The target is a bacterial PEP-CTERM protein-sorting domain-containing protein, and the binder is a 94-residue minibinder.

Target sequence: MSWKKTAAIVIPALALTLGGAGGAQANLVYNGDFELTTGVNKQFDSLTTVLGWTSTNGNNDAYNFIYAPGAADTVGATGQYGNVQLWGPGNGSNNGMPASSPVGGNFIAADGPFQNGAISQTINGLVVGDTYQVGFWWAAGQQYGFTGDTTEQWEVKFGSQSQSTVVVNNVSHGFTDWMYQTFDFQATSTSELLSFISHGSPVGVPPFTLLDGVTVNAVPEPSALLLMGGGMLGLGVAGLRCRGKSTTV

Starting binder: MKTLEEKFKEVLKKYEENLDEVAKENGFTDEEVEEIIELVLELMESGKFKKPKSNNEEEYLQAGARHIHNILLMKNPDDDDFDIDIEFEDEDED

Backbone model:
């Protein structure tokens, strides 16, 4: 059957942001755990939709995959050029890859050097000048059936600003375990495009960079003005220091 | 100007170690590997190979290499369960 039957279901992000907040607006990311999708175990730019997220390469052919728990090293994912698995215990690696990230459920895997497409969401409800912490779980893996060491890294853009994780070296058939990263960004607009851009090498051995549990939270302004004698200026100090640190070794 | 075949062979060099390893591991001879490469090349030259949606020729040629690897990752052709289909662009319309 034609893939045209997979109509995109557009869920208004604004309505969910406004109507779905049961408490504090601590997390501004819609569907940051990638649980809302029209289908798992597929190339998600070409063959499925992950609600609230897009590829920004413009071609709808990004080589990014959404995996249900335990699928990556067992049934794999349908892709444009065949089924794509990652090395794991289910297909003969002793690399210890778990069924899912620490937040559970689905996760994304991205091929950095092939058909690269950013995984993006517009973040609304920002206050200009405020600092926001982007947090996410990530890992390095490798496409099943290939042998050789790889490198993996995420570049995270927040509007025109960019910060990158360390580059990890993943041994052949390996998995680096899930690592948690935070980056602080200052909003320059009430709306910023959040983008995850995978990087990796080499192309013929393919690296896969994994992503889950994306959050964006306002970072409280420190009380530095109160400590400096009472905060009499009437202007908040907008300079917020990054307190989150990656636990990656 | 390089032909499509010459360009494809240059891209295949990036995959060569892995193509050789998976072929050996799964019981494909060198002659069988060359036949698979020629089949994919013929599909590319005739316009029947499933393309990336971008106009990037390097990615198109790498897609061919990834397809060959996927074929070689299956059981060898002497196995009764061996069955490989190659999907064609514009044949999904029913």
């Amino acid at each position: 059957m034609s893939w045209k039957k997979t109509a995109a279901i557009v869920i208004p992000a604004l309505a969910l942001t406004l109507g779905g907040a049961g408490g504090a607006q601590a997390n501004l990311v819609y569907n940051g755990d990638f649980e809302l999708t029209t289908g798992v175990n597929k190339q998600f730019d070409s063959l499925t939709t992950v609600l609230g997220w897009t590829s920004t390469n413009g071609n709808n052919d990004a080589y990014n995959f959404i995996y249900a728990p335990g699928a990556a090293d067992t049934v794999g994912a349908t892709g444009q050029y065949g089924n794509v698995q990652l090395w794991g215990p289910g297909n003969g690696s002793n690399n210890g890859m778990p069924a899912s990230s620490p937040v559970g459920g689905n996760f994304i895997a991205a091929d950095g050097p092939f058909q690269n497409g950013a995984i993006s969401q517009t973040i609304n409800g920002l206050v200009v000048g405020d600092t926001y912490q982007v947090g996410f779980w990530w890992a390095a893996g490798q496409q099943y059936g290939f042998t050789g060491d790889t490198t993996e890294q995420w570049e995270v853009k927040f509007g025109s600003q960019s910060q990158s994780t360390v580059v990890v070296n993943n041994v052949s058939h390996g998995f680096t375990d899930w690592m948690y990263q935070t980056f602080d960004f200052q909003a320059t607009s009430t709306s910023e495009l959040l983008s995850f851009i995978s990087h990796g090498s080499p192309v013929g051995v393919p690296p896969f960079t994994l992503l889950d549990g994306v959050t964006v939270n306002a970072v409280p302004e420190p009380s530095a003005l109160l400590l400096m004698g009472g905060g009499m200026l009437g202007l908040g100090v907008a300079g917020l220091r990054c307190r989150g640190k990656s636990t990656t070794v | 100007m390089k032909t499509l075949e010459e360009k494809f062979k240059e891209v295949l060099k990036k995959y060569e170690e892995n193509l050789d390893e998976v072929a050996k591991e799964n019981g494909f001879t060198d002659e069988e590997v060359e036949e698979i490469i020629e089949l994919v090349l013929e599909l590319m030259e005739s316009g029947k190979f499933k393309k990336p949606k971008s106009n990037n020729e390097e990615e198109y040629l790498q897609a061919g290499a990834r397809h060959i690897h996927n074929i070689l990752l299956m059981k060898n052709p002497d196995d009764d369960d061996f069955d490989i289909d190659i999907e064609f662009e514009d044949e999904d319309e029913d």

The site is mostly loops, presenting aromatic rings (Tyr81, Phe114, Phe146), a nonpolar stretch from Val203 to Pro206, and exposed backbone groups, with Asp111 on a strand. The binder meets it with helix 1, helix 3 and a loop. All structures and binding outcomes here are computed predictions, not measurements.

## Mutant 1: E59D

Glu59, on binder helix 3, rests against target Gln115 and hydrogen-bonds to its backbone. The predicted effect of E59D is positive, making this the running best. Asp59 keeps both contacts, and binder Gln62 gains a hydrogen bond to the target's Pro113 backbone. The shorter side chain may let the helix settle more snugly.

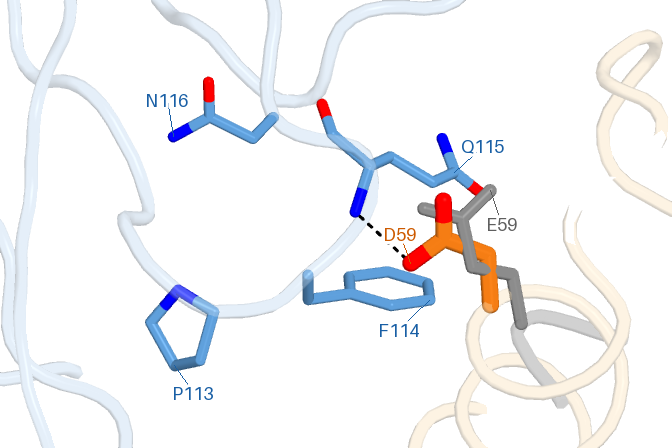
E59D near Phe114 and Gln115, with the old side chain gray, the new one orange and target residues blue. Here and below, any dashes link polar atoms that lie close in one sampled model; a bond that most other predictions lack is treated as absent in the text.

## Mutant 2: Q62F

Besides bonding to Pro113, binder Gln62 lies against target Phe114 and Val203. Q62F is strongly disfavored by the calculation. No reliable binding mode emerges; the ring cannot make the hydrogen bond and may be too bulky.

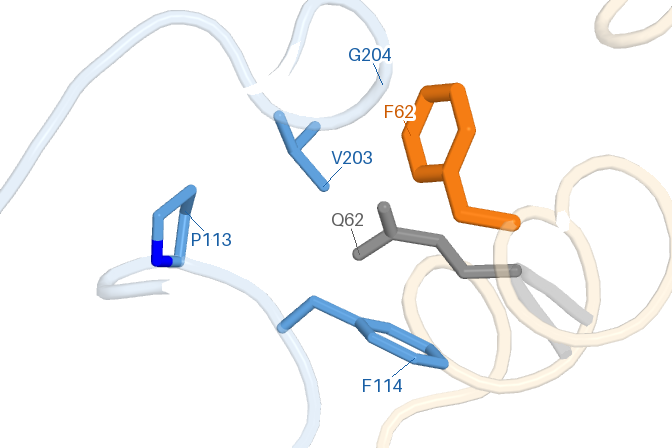
Q62F near target Pro113, Phe114 and Val203.

## Mutant 3: Y15W and E58R

Tyr15, on binder helix 1, contacts target Phe146, Val203 and Gly204, while Glu58 on helix 3 only grazes Val203. The double mutant comes out far behind in the prediction. Its placement is uncertain, and either the larger ring or the reversed charge could be responsible.

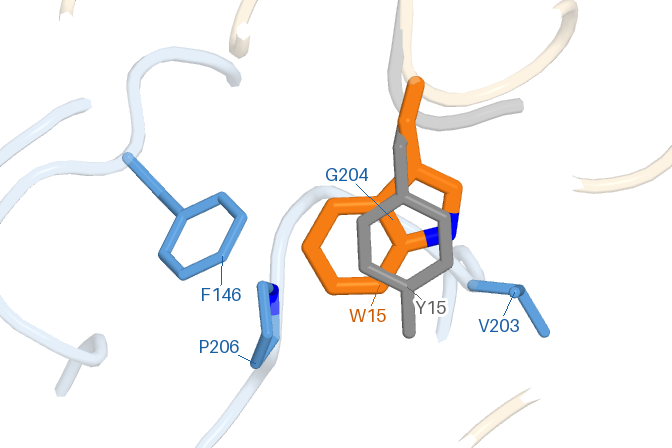
Y15W, overlaid on the earlier design's pose, near target Phe146, Val203 and Gly204.

## Mutant 4: R66E

Arg66, on binder helix 3, forms a salt bridge with target Asp111, hydrogen-bonds to Gln143 and leans on Phe114 and Pro206. R66E is predicted to bind much worse. Glu66 reaches target Tyr63, Tyr81 and Gln143, but loses Asp111, Phe114 and Pro206. Repulsion from Asp111 probably compounds the lost packing.

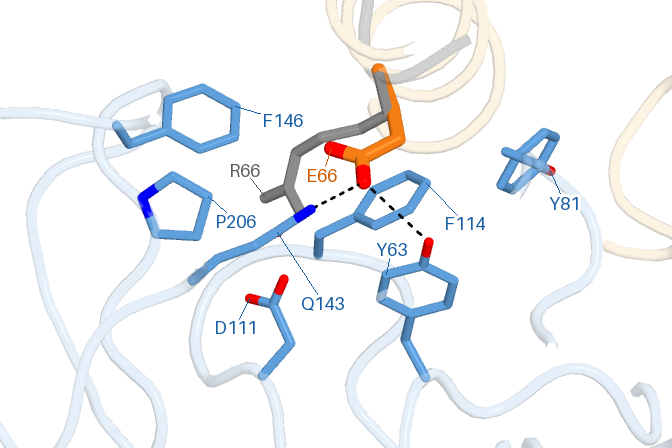
R66E among target Tyr63, Asp111, Phe114 and Gln143.

## Mutant 5: D59H

Binder Asp59 touches target Gln115 and accepts a hydrogen bond from its backbone. D59H is predicted to diminish binding sharply. His59 still touches Gln115, but that bond disappears, as does the one from binder Gln62 to Pro113. A small carboxylate seems a better partner for this backbone than a ring.

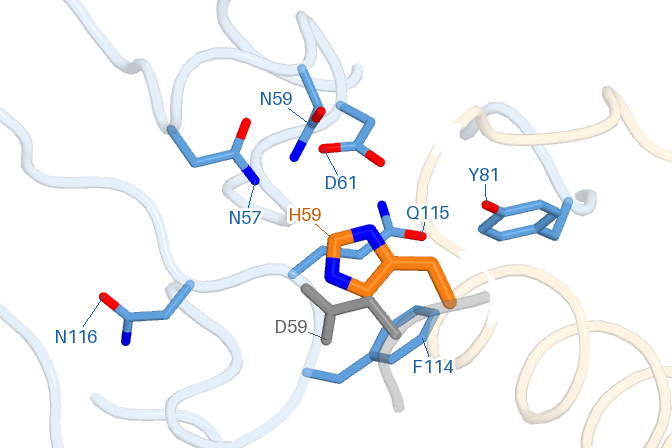
D59H near target Phe114 and Gln115.

## Mutant 6: K51E and D59E

Lys51, in the binder loop, brushes target Gln80 and Tyr81, while Asp59 holds Gln115. The predicted effect of this pair is negative. Glu51 bonds to Gln80 and meets Tyr81, but approaches the like-charged target Asp61. Glu59 keeps its backbone bond, though binder Gln62 loses Pro113. Undoing E59D likely costs something, and repulsion may add to it.

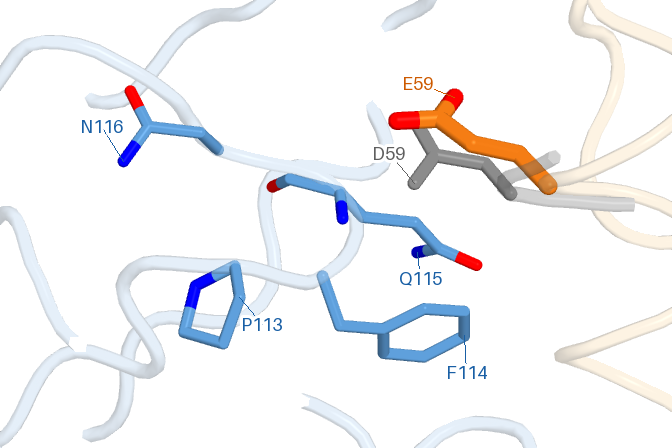
D59E near target Pro113, Phe114 and Gln115.

## Mutant 7: S54T and H67Y

Binder loop residue Ser54 skims target Asn57, Asn59 and Asp61, and His67 on helix 3 now makes only light contact with Tyr81. This mutant comes out ahead in the prediction and becomes the running best. Thr54 hydrogen-bonds to Asp61 through its backbone, and Tyr67 packs against Tyr81, as do binder Lys51 and Pro52. Fuller burial of Tyr81 is a plausible reason, but the two mutations are not separated here.

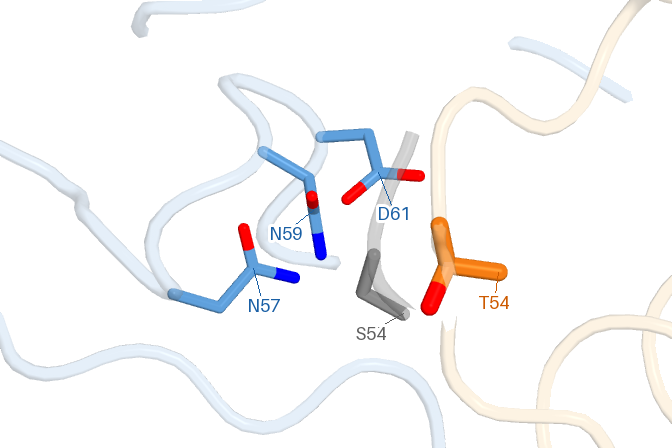
S54T near target Asn57, Asn59 and Asp61.

## Mutant 8: R66A

Binder Arg66 now touches target Tyr81 as well as Asp111, Phe114, Gln143 and Pro206. With R66A, the design is predicted to bind far worse. Ala66 makes no lasting contact, presumably leaving a hollow in the interface and Asp111 without a partner.

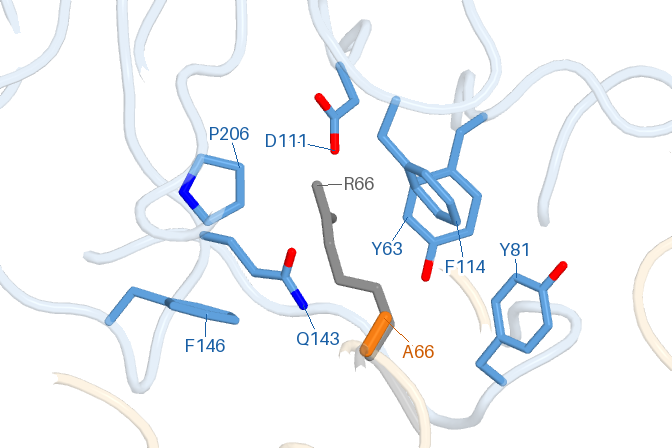
R66A among target Tyr81, Asp111, Phe114 and Pro206.

## Mutant 9: R66Y

R66Y replaces the same binder arginine, with its salt bridge and packing, by an aromatic residue. Predicted binding is essentially unchanged, and Arg66 stays. Tyr66 hydrogen-bonds to target Asp111 and nestles among Tyr63, Tyr81, Phe114 and Pro206. Taken with the Glu and Ala mutants, this suggests that the position needs bulk and a hydrogen-bond donor, but not necessarily a positive charge.

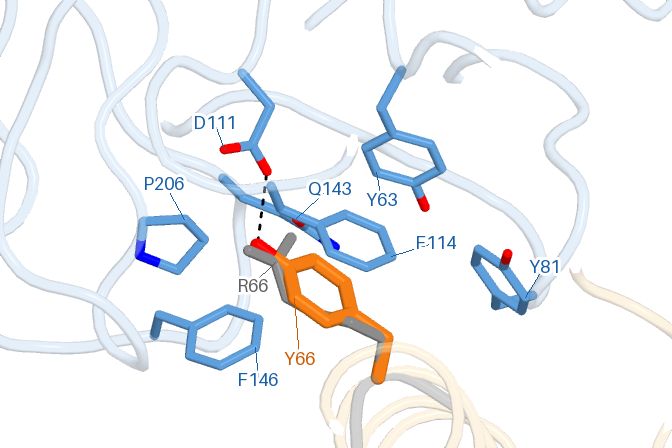
R66Y among target Tyr63, Tyr81, Asp111 and Phe114.

## Mutant 10: Q62V

Binder Gln62 bonds to the target's Pro113 backbone while touching Phe114 and Val203. The predicted effect of Q62V is strongly negative. Val62 keeps the packing but lacks the bond, and binder Lys14, Tyr15 and Asn18 lose contacts with target Val203 and Gly204. Since both larger and smaller nonpolar residues fare badly, glutamine's shape and polar tip probably matter together.

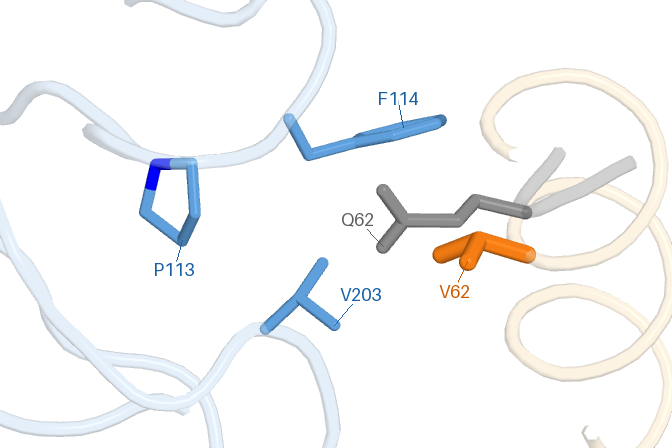
Q62V near target Pro113, Phe114 and Val203.

## Mutant 11: T54G

Binder Thr54 hydrogen-bonds to target Asp61 through its backbone. T54G comes out about level in the prediction, so Thr54 is retained. Gly54 only skims target Asn59 and Asn60, and the loop's contacts around Tyr81 rearrange. Threonine appears dispensable, hinting that Tyr67 supplied the gain in mutant 7.

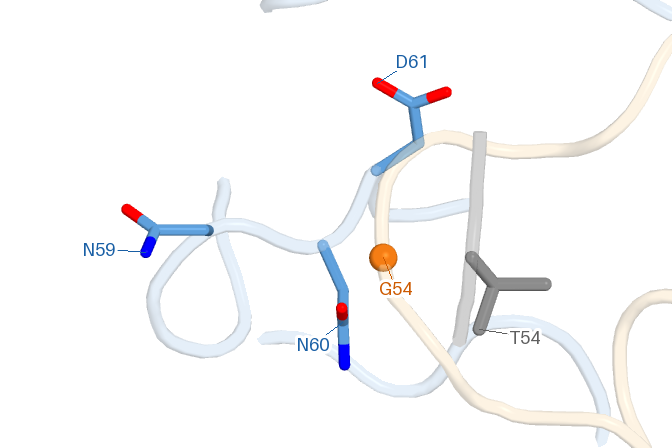
T54G near target Asn59, Asn60 and Asp61.

## Mutant 12: E21D and F49L

Glu21, on binder helix 1, hydrogen-bonds to target Thr147, and Phe49 in the loop lightly touches Tyr81. Together the mutations are disfavored by the calculation. Neither new residue keeps a stable target contact, and binder Lys51 loses Gln80 and Tyr81. Both side chains may be too short, though their separate effects are unknown.

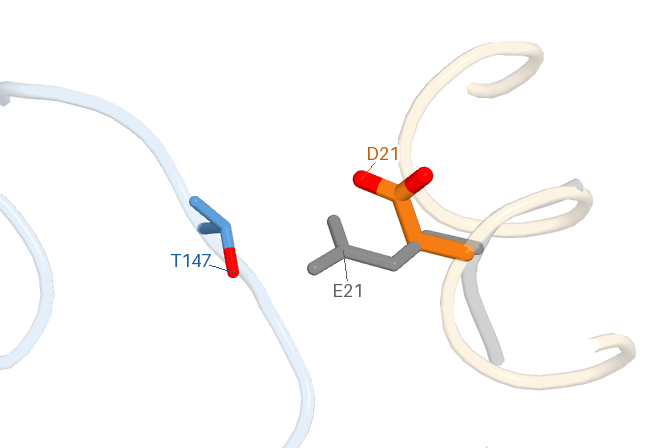
E21D near target Thr147.

## Mutant 13: D59R and Q62I

Binder Asp59 and Gln62 both lie against target Phe114 and bond to the backbone on either side, at Gln115 and Pro113. The double mutation is predicted to diminish binding greatly. No dependable complex is modelled. Losing both polar anchors would fit the earlier results, but neither mutation can be singled out.

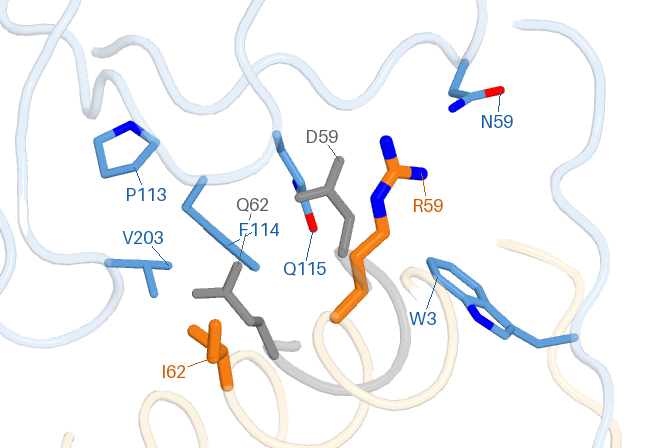
Q62I and D59R near target Pro113, Phe114, Gln115 and Val203.

## Mutant 14: H69N

His69, on binder helix 3, covers target Gly145 and Phe146 and hydrogen-bonds to the Gly145 backbone. H69N is predicted to bind worse. Asn69 retains only the Phe146 contact, probably because it lacks the ring's reach and flat surface.

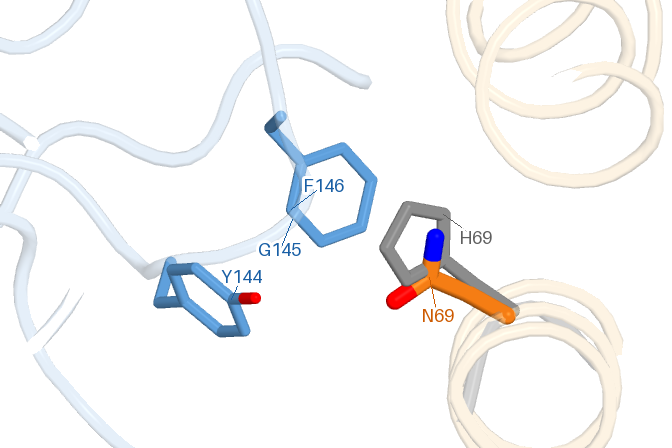
H69N near target Tyr144, Gly145 and Phe146.

## What the target wants

The best design overall is mutant 7, which carries E59D, S54T and H67Y and is predicted to bind far better than the start, with a confidently modelled interface.

Final binder: MKTLEEKFKEVLKKYEENLDEVAKENGFTDEEVEEIIELVLELMESGKFKKPKTNNEEDYLQAGARYIHNILLMKNPDDDDFDIDIEFEDEDED

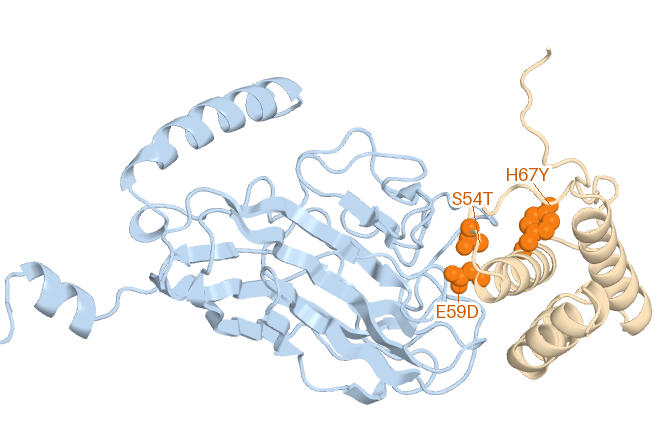
The final complex, with the target pale blue, the binder pale orange and side chains that differ from the start as orange spheres.

The predictions favor an interface centered on binder helix 3. Position 66 needs a large side chain that packs against target Phe114 and Pro206 and donates a hydrogen bond to Asp111, either Arg or Tyr. A short acid at 59, Gln at 62 and His at 69 suit the target backbone at Gln115, Pro113 and Gly145, respectively. Tyr at 67 probably helps by covering target Tyr81, while position 54 looks tolerant. Binder Tyr15 and Glu21, facing target Phe146 and Thr147, seem worth keeping, though both were changed only in double mutants.

The calculations argue against acidic or tiny residues at binder position 66, nonpolar residues at 62, bulkier residues at 59 and Asn at 69.